# Designing a minibinder for a Gongylonema pulchrum TPR protein

The surface our binder covers is mostly helical, with a stretch of nonpolar side chains bordered by polar and charged ones. It belongs to a TPR region domain-containing protein from Gongylonema pulchrum, and the sequence may represent just one domain.

Target: MKAEAVGLTVQCYHSLAACIVNGQNRTESDFLRAVDYCDKVLSYEPGNGKVLLLKVSALRKANRLENAVAFLRKYDDNSLKANLKAIGAPLVSCLEK

Starting binder: SSFSKSLKKLEELIESATKSLSSGTSAKDAAKEFMANVEFDKEDAEVAKAVLKAASDFVKKNN

All structures and binding effects here are computed, not measured, and may be mistaken.

The 63-residue binder lays its first and third helices against the target. Each variant carries mutations in the binder and is compared with the template, the best design so far.

## 1. I14V and A54R

What happens if we shorten a side chain in helix 1 and put a long, charged one in helix 3?

Prediction: The pair sharply diminishes binding. In the template, I14 packs against target C12 and Y13, and A54 against target Q11 and C12. The variant has no reliable pose. Valine may leave a gap, or arginine may crowd a spot that suits a methyl group, but we cannot separate the two.

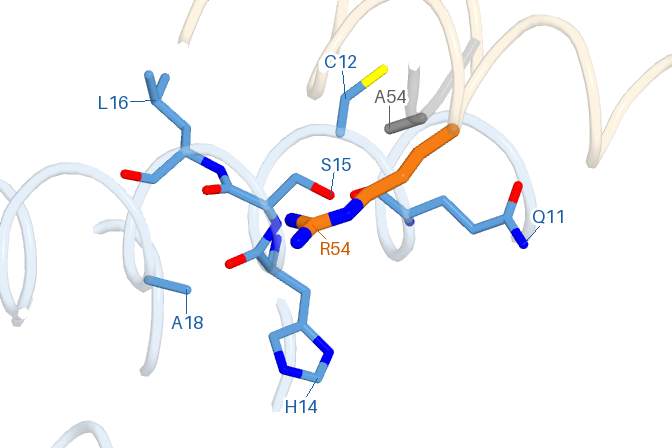
A54R near target Q11, C12 and S15, with the variant overlaid on the earlier pose; old side chains are gray, new ones orange and target residues blue. Dashes in these pictures mark polar contacts in a single prediction; the text counts only contacts that most of the models share.

## 2. V47E and A50Y

How does helix 3 respond to an added acid and an aromatic ring?

Prediction: Binding is greatly diminished. V47 originally rests on target L16 and C19, with A50 also on C19. No dependable model of the new complex emerges. Burying a charge against these nonpolar residues could be costly, as could fitting tyrosine into an alanine's space.

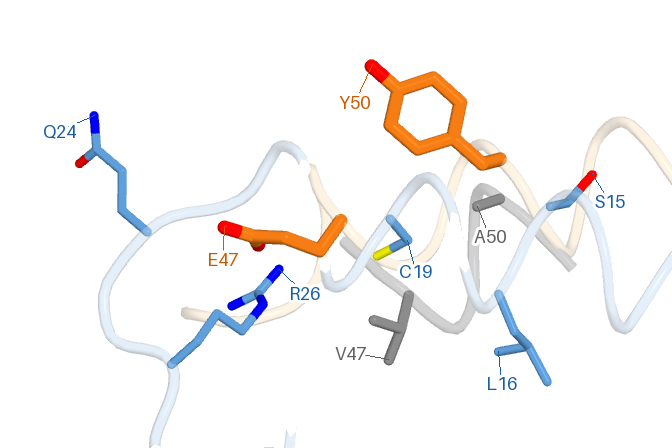
V47E and A50Y beside target S15, L16, C19 and R26.

## 3. I14A and E46A

What do alanines do at these positions in helices 1 and 3?

Prediction: Together they diminish binding severely, leaving the pose uncertain. Alanine probably cannot match the reach of I14 toward target C12 and Y13. Nor can it replace E46, which packs on target C19 and forms a salt bridge with target R26. Either loss could be responsible.

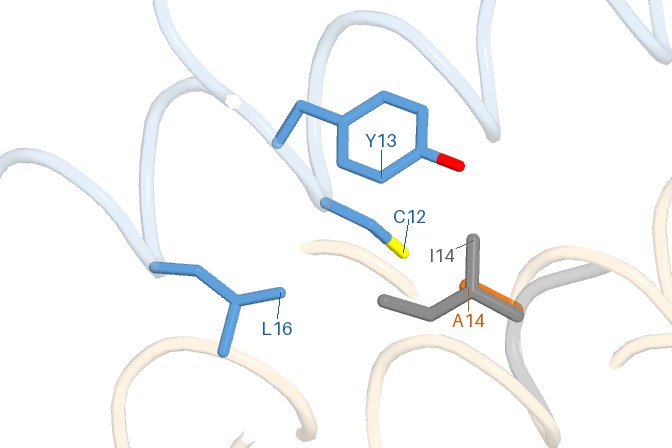
I14A with target C12, Y13 and L16.

## 4. E11L and L21W

What follows when helix 1 trades an acid for leucine, and a leucine for tryptophan?

Prediction: Binding is much diminished, and the binder cannot be placed with confidence. E11 forms a salt bridge with target R33 and both packs against and hydrogen-bonds to target Y37. Leucine offers neither polar interaction. Meanwhile, tryptophan may be too bulky where L21 meets target A5 and L8.

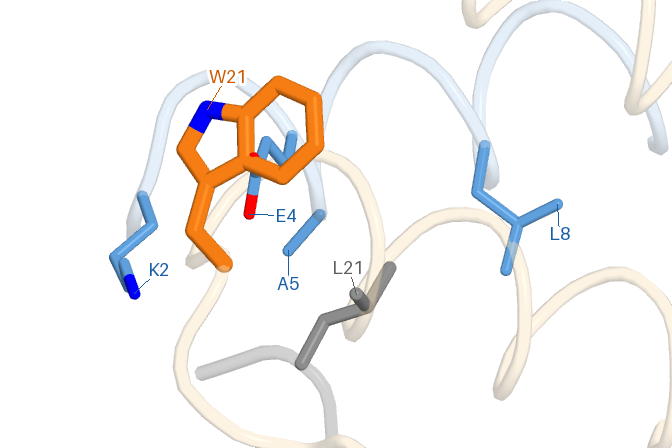
L21W near target K2, E4, A5 and L8, with the variant superimposed on the earlier pose.

## 5. L10R

What does a lone switch from leucine to arginine do in helix 1?

Prediction: It strongly diminishes binding, and no trustworthy pose remains. L10 only grazes target L16, so its direct contact hardly explains the result. Perhaps it supports the binder's own fold, or the new charge sits too near the nonpolar part of the interface.

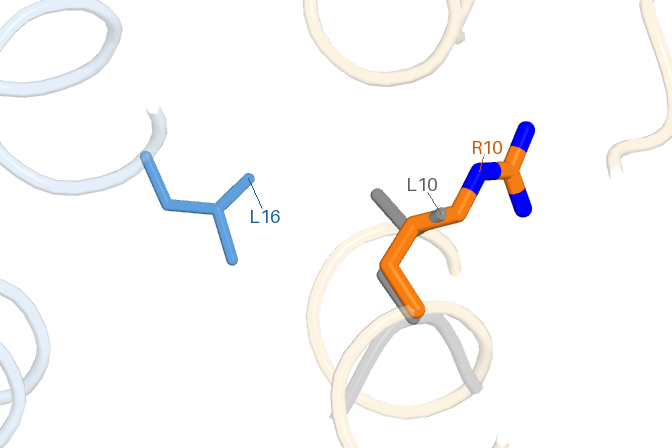
L10R beside target L16.

## 6. S22L and K53N

How do a leucine late in helix 1 and an asparagine in helix 3 fare?

Prediction: Binding is about the same, so the template stays. S22 brushes target M1, K2 and A5, whereas L22 packs against K2 and A5. Binder T18, however, loses its packing on target M1, which may offset the gain. Position 53 makes no lasting target contact with either residue.

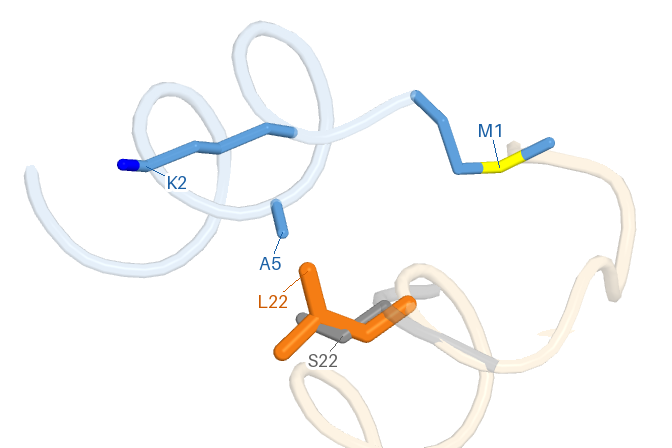
S22L with target M1, K2 and A5.

## 7. V47I and F58A

What if helix 3 gains a carbon at one position and loses a ring at another?

Prediction: Binding changes little, and neither mutation is kept. F58 covers target E4, G7, L8 and Q11, with a backbone hydrogen bond to Q11, while A58 packs only on G7 and Q11. I47 retains target C19 but not L16.

The rest of the binder adjusts. E46 and A50 stop packing on target C19, but F3 gains target I20, S4 hydrogen-bonds to target D30, and A50 makes a backbone hydrogen bond with target S15. These shifts may balance out.

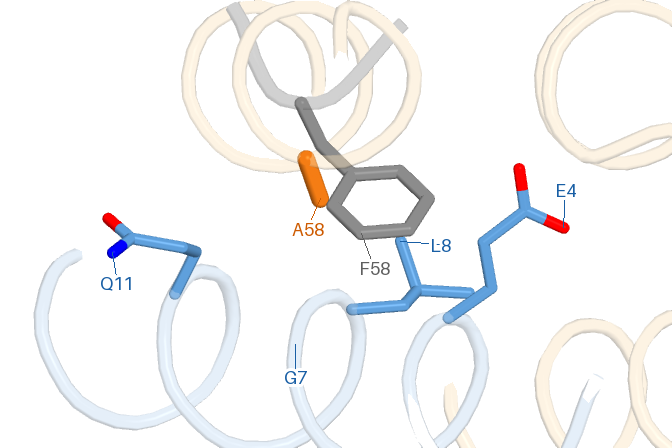
F58A with target E4, G7, L8 and Q11.

## 8. L7A

What comes of trimming a leucine early in helix 1?

Prediction: This single mutation greatly diminishes binding. L7 nestles among target L16, I20 and R33. With alanine there is no convincing pose, which suggests that this pocket needs a larger nonpolar side chain to fill it.

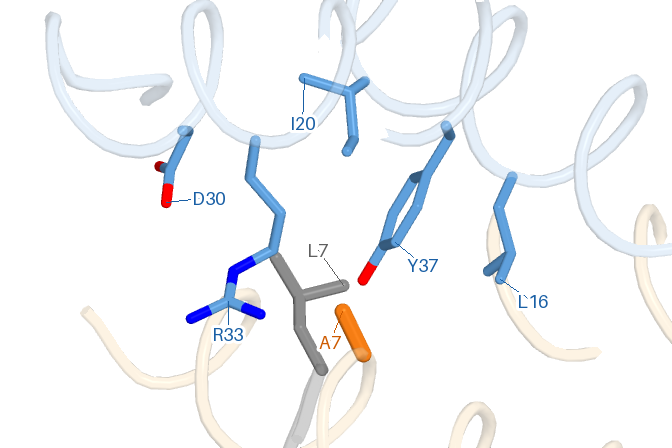
L7A among target L16, I20, D30, R33 and Y37.

## 9. V51R and N62D

How do two new charges in helix 3 affect the design?

Prediction: They diminish binding drastically, and the binder's placement becomes unreliable. V51 packs on target C12 and L16, an unpromising setting for a large cation. N62 lightly touches target E4, which could repel an aspartate. Arginine seems the likelier cause, though it is not tested alone.

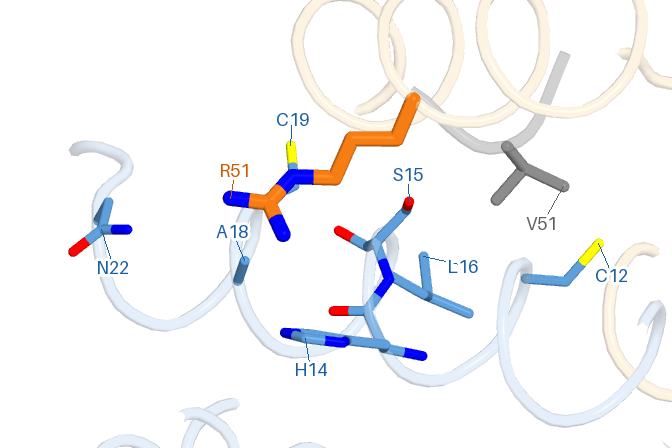
V51R near target C12, S15, L16 and C19, with the variant overlaid on the earlier pose.

## 10. E11V

What does valine alone do at position 11 of helix 1?

Prediction: Binding is sharply diminished, with no credible pose. Valine cannot reproduce the glutamate's salt bridge to target R33 or its hydrogen bond to target Y37. Taken with variant 4, this suggests that the site wants a charged hydrogen-bond acceptor.

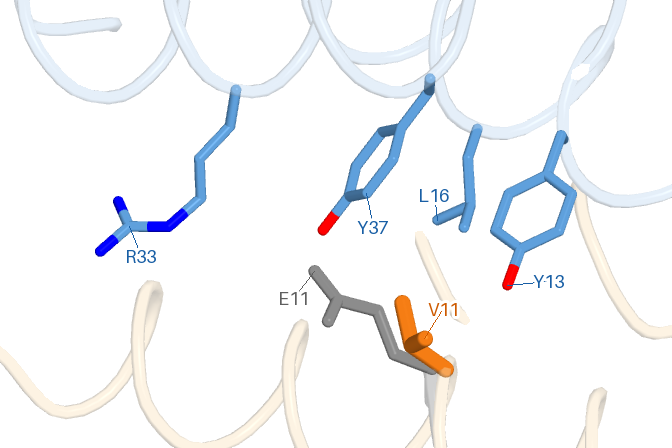
E11V with target Y13, L16, R33 and Y37.

## 11. V47I and V59A

What happens when one valine in helix 3 grows and another shrinks?

Prediction: The pair boosts binding and becomes the template. I47 packs on target L16 and C19, as valine did, and position 59 has no steady target contact before or after. Target C12 gains contact with binder F34 and loses it with binder V51. Isoleucine may fill its space better, or alanine may favor the helix and let the binder settle differently. Neither earns the credit alone.

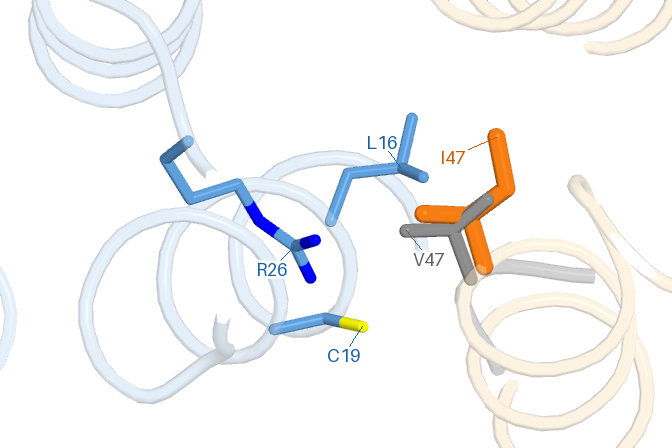
V47I with target L16, C19 and R26.

## 12. S22Q and E46D

What about a longer polar residue in helix 1 and a shorter acid in helix 3?

Prediction: Binding is boosted, and both mutations are carried forward. Q22 packs on target M1, which serine only brushed. D46 preserves the packing on target C19 and the salt bridge to target R26. The gain could come from glutamine's reach, or from holding the bridge with a less flexible side chain.

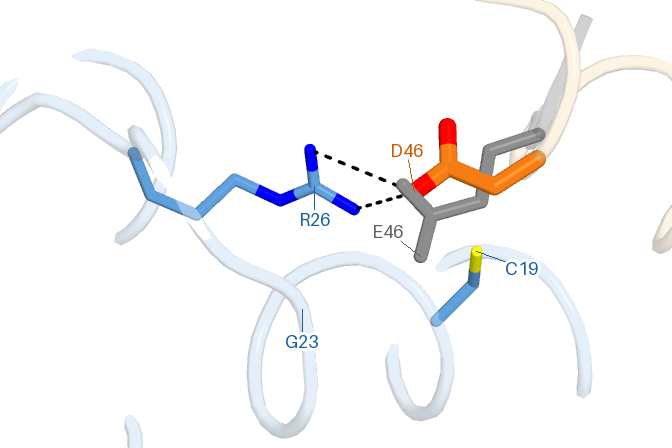
E46D with target C19, G23 and R26.

## 13. T18V

What is the effect of exchanging a hydroxyl for a methyl group in helix 1?

Prediction: The exchange boosts binding, so V18 joins the template. T18 hydrogen-bonds to target T9, whereas valine only lightly touches target M1, A5, L8 and T9. The contacts do not explain the gain. Possibly these largely nonpolar surroundings suit a methyl group better, even at the price of a hydrogen bond.

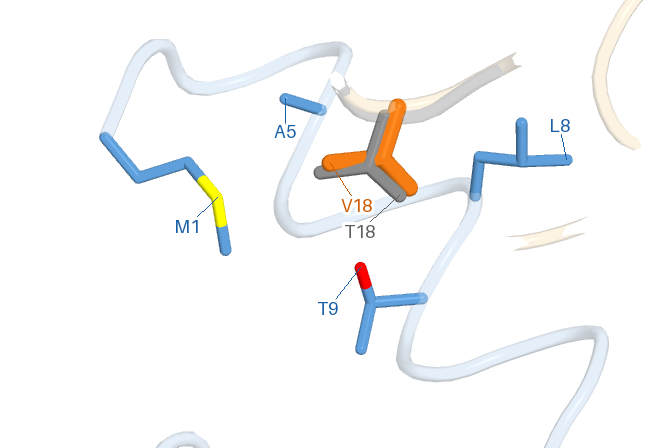
T18V with target M1, A5, L8 and T9.

## 14. D57K

What does reversing a charge in helix 3 do?

Prediction: Binding is essentially unchanged, and the template keeps D57. Both aspartate and lysine merely skim target Q11. With no charged partner in contact, the sign probably matters little.

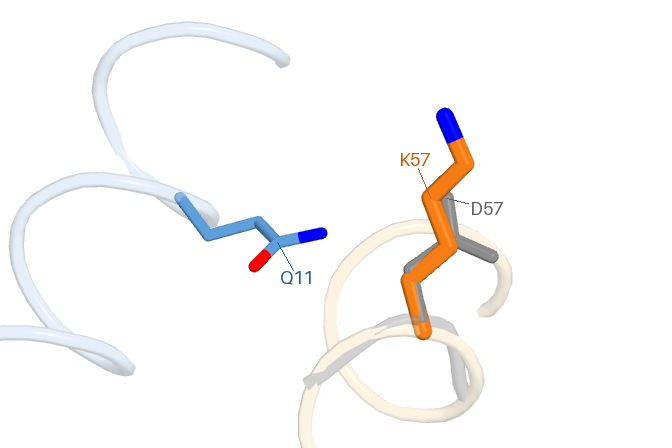
D57K beside target Q11.

## 15. S23G and N63Q

How do mutations late in helix 1 and at the binder's C-terminus play out?

Prediction: Binding holds roughly level, and neither is adopted. Glycine gives up serine's faint contact with target K2, and residue 63 has no stable target contact in either form. Binder Q22 gains packing on target A5 and binder K61 hydrogen-bonds to target Q11, a reminder that new contacts need not improve a design.

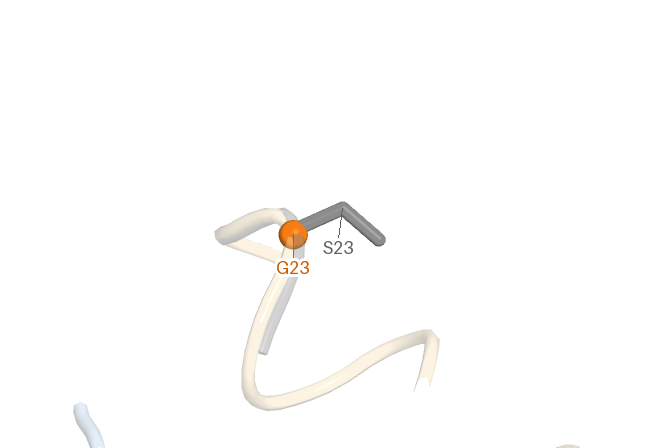
S23G, with no target residue near enough to be drawn.

## 16. T25V and I47V

What if we put valine in a loop and restore it at position 47 of helix 3?

Prediction: There is little difference in binding, so the template stands. Loop position 25 makes no persistent target contact either way, and V47 packs on target L16 and C19 just as I47 does. Binder A50 loses its packing on target S15, while binder K8 packs against target R33, bringing like charges close. Either branched residue appears acceptable at 47, which cautions against crediting isoleucine for variant 11.

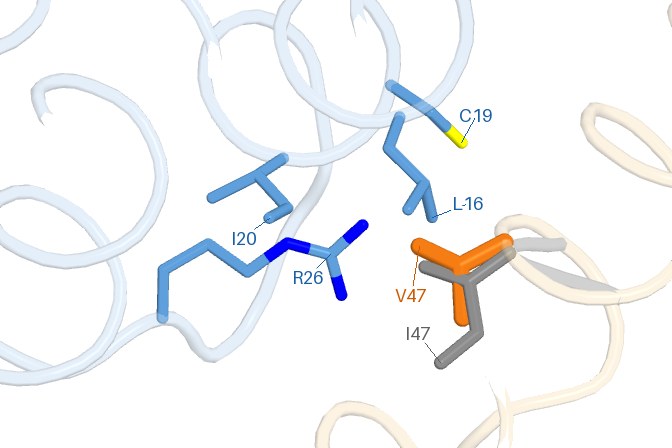
I47V with target L16, C19, I20 and R26.

## 17. D57K and F58V

How does the charge reversal behave alongside a neighboring ring-to-valine mutation in helix 3?

Prediction: The combination greatly diminishes binding and is not kept. F58 spans target E4, G7 and L8, but V58 reaches only L8. K57 now packs on target Q11. Binder V51 regains target C12, while binder D46 and A50 lose their packing on target C19.

Since D57K alone is neutral, suspicion falls on F58V or the pairing. Yet alanine at 58 is tolerated in variant 7, on an earlier template and with V47I, so size alone is not the explanation. Valine may fit this helix poorly or prevent a compensating adjustment.

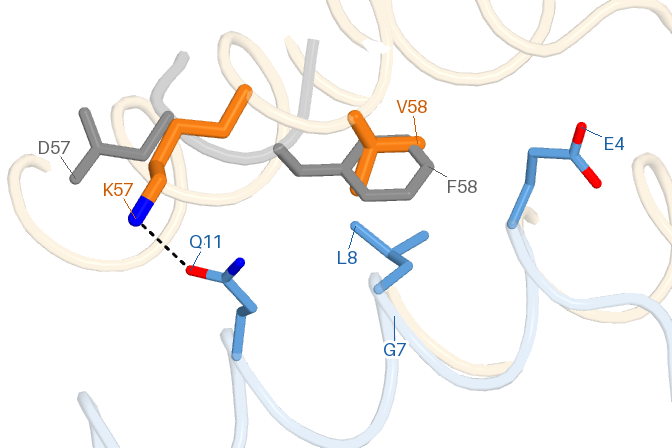
F58V and D57K with target E4, G7, L8 and Q11.

## What does this target want from a binder?

The best design is variant 13, which carries T18V, S22Q, E46D, V47I and V59A. It is predicted to bind far better than the starting design, and its interface is modelled with confidence.

Final binder: SSFSKSLKKLEELIESAVKSLQSGTSAKDAAKEFMANVEFDKEDADIAKAVLKAASDFAKKNN

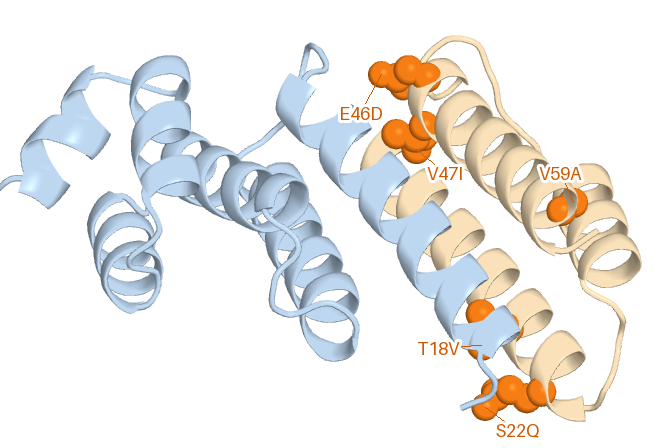
The final complex, with the target pale blue, the binder pale orange and side chains that differ from the start as orange spheres.

In helix 1, the predictions favor substantial nonpolar side chains: L7 against target I20 and R33, I14 against target C12 and Y13, and L21 against target A5 and L8. They also favor leucine over arginine at 10, valine over threonine at 18, and glutamate at 11 to engage target R33 and Y37. Q22 meets target M1 and K2. Binder F3 covers target I20, R26 and D30, and binder E15 hydrogen-bonds to target Y13, though neither is tested by mutation.

In helix 3, the favored designs have an acid at 46 facing target R26, isoleucine or valine at 47 and valine at 51 against target L16, and alanines at 50 and 54 over target Q11, C12, S15 and C19. F58 covers target E4, G7 and L8.

The predictions argue most directly against L7A, L10R and E11V. Paired mutations also warn against shrinking I14, enlarging L21, placing valine at 58, and introducing charge or much more bulk at 47, 50, 51 and 54. Peripheral binder positions such as 23, 25, 53, 57 and 63 appear to offer more freedom.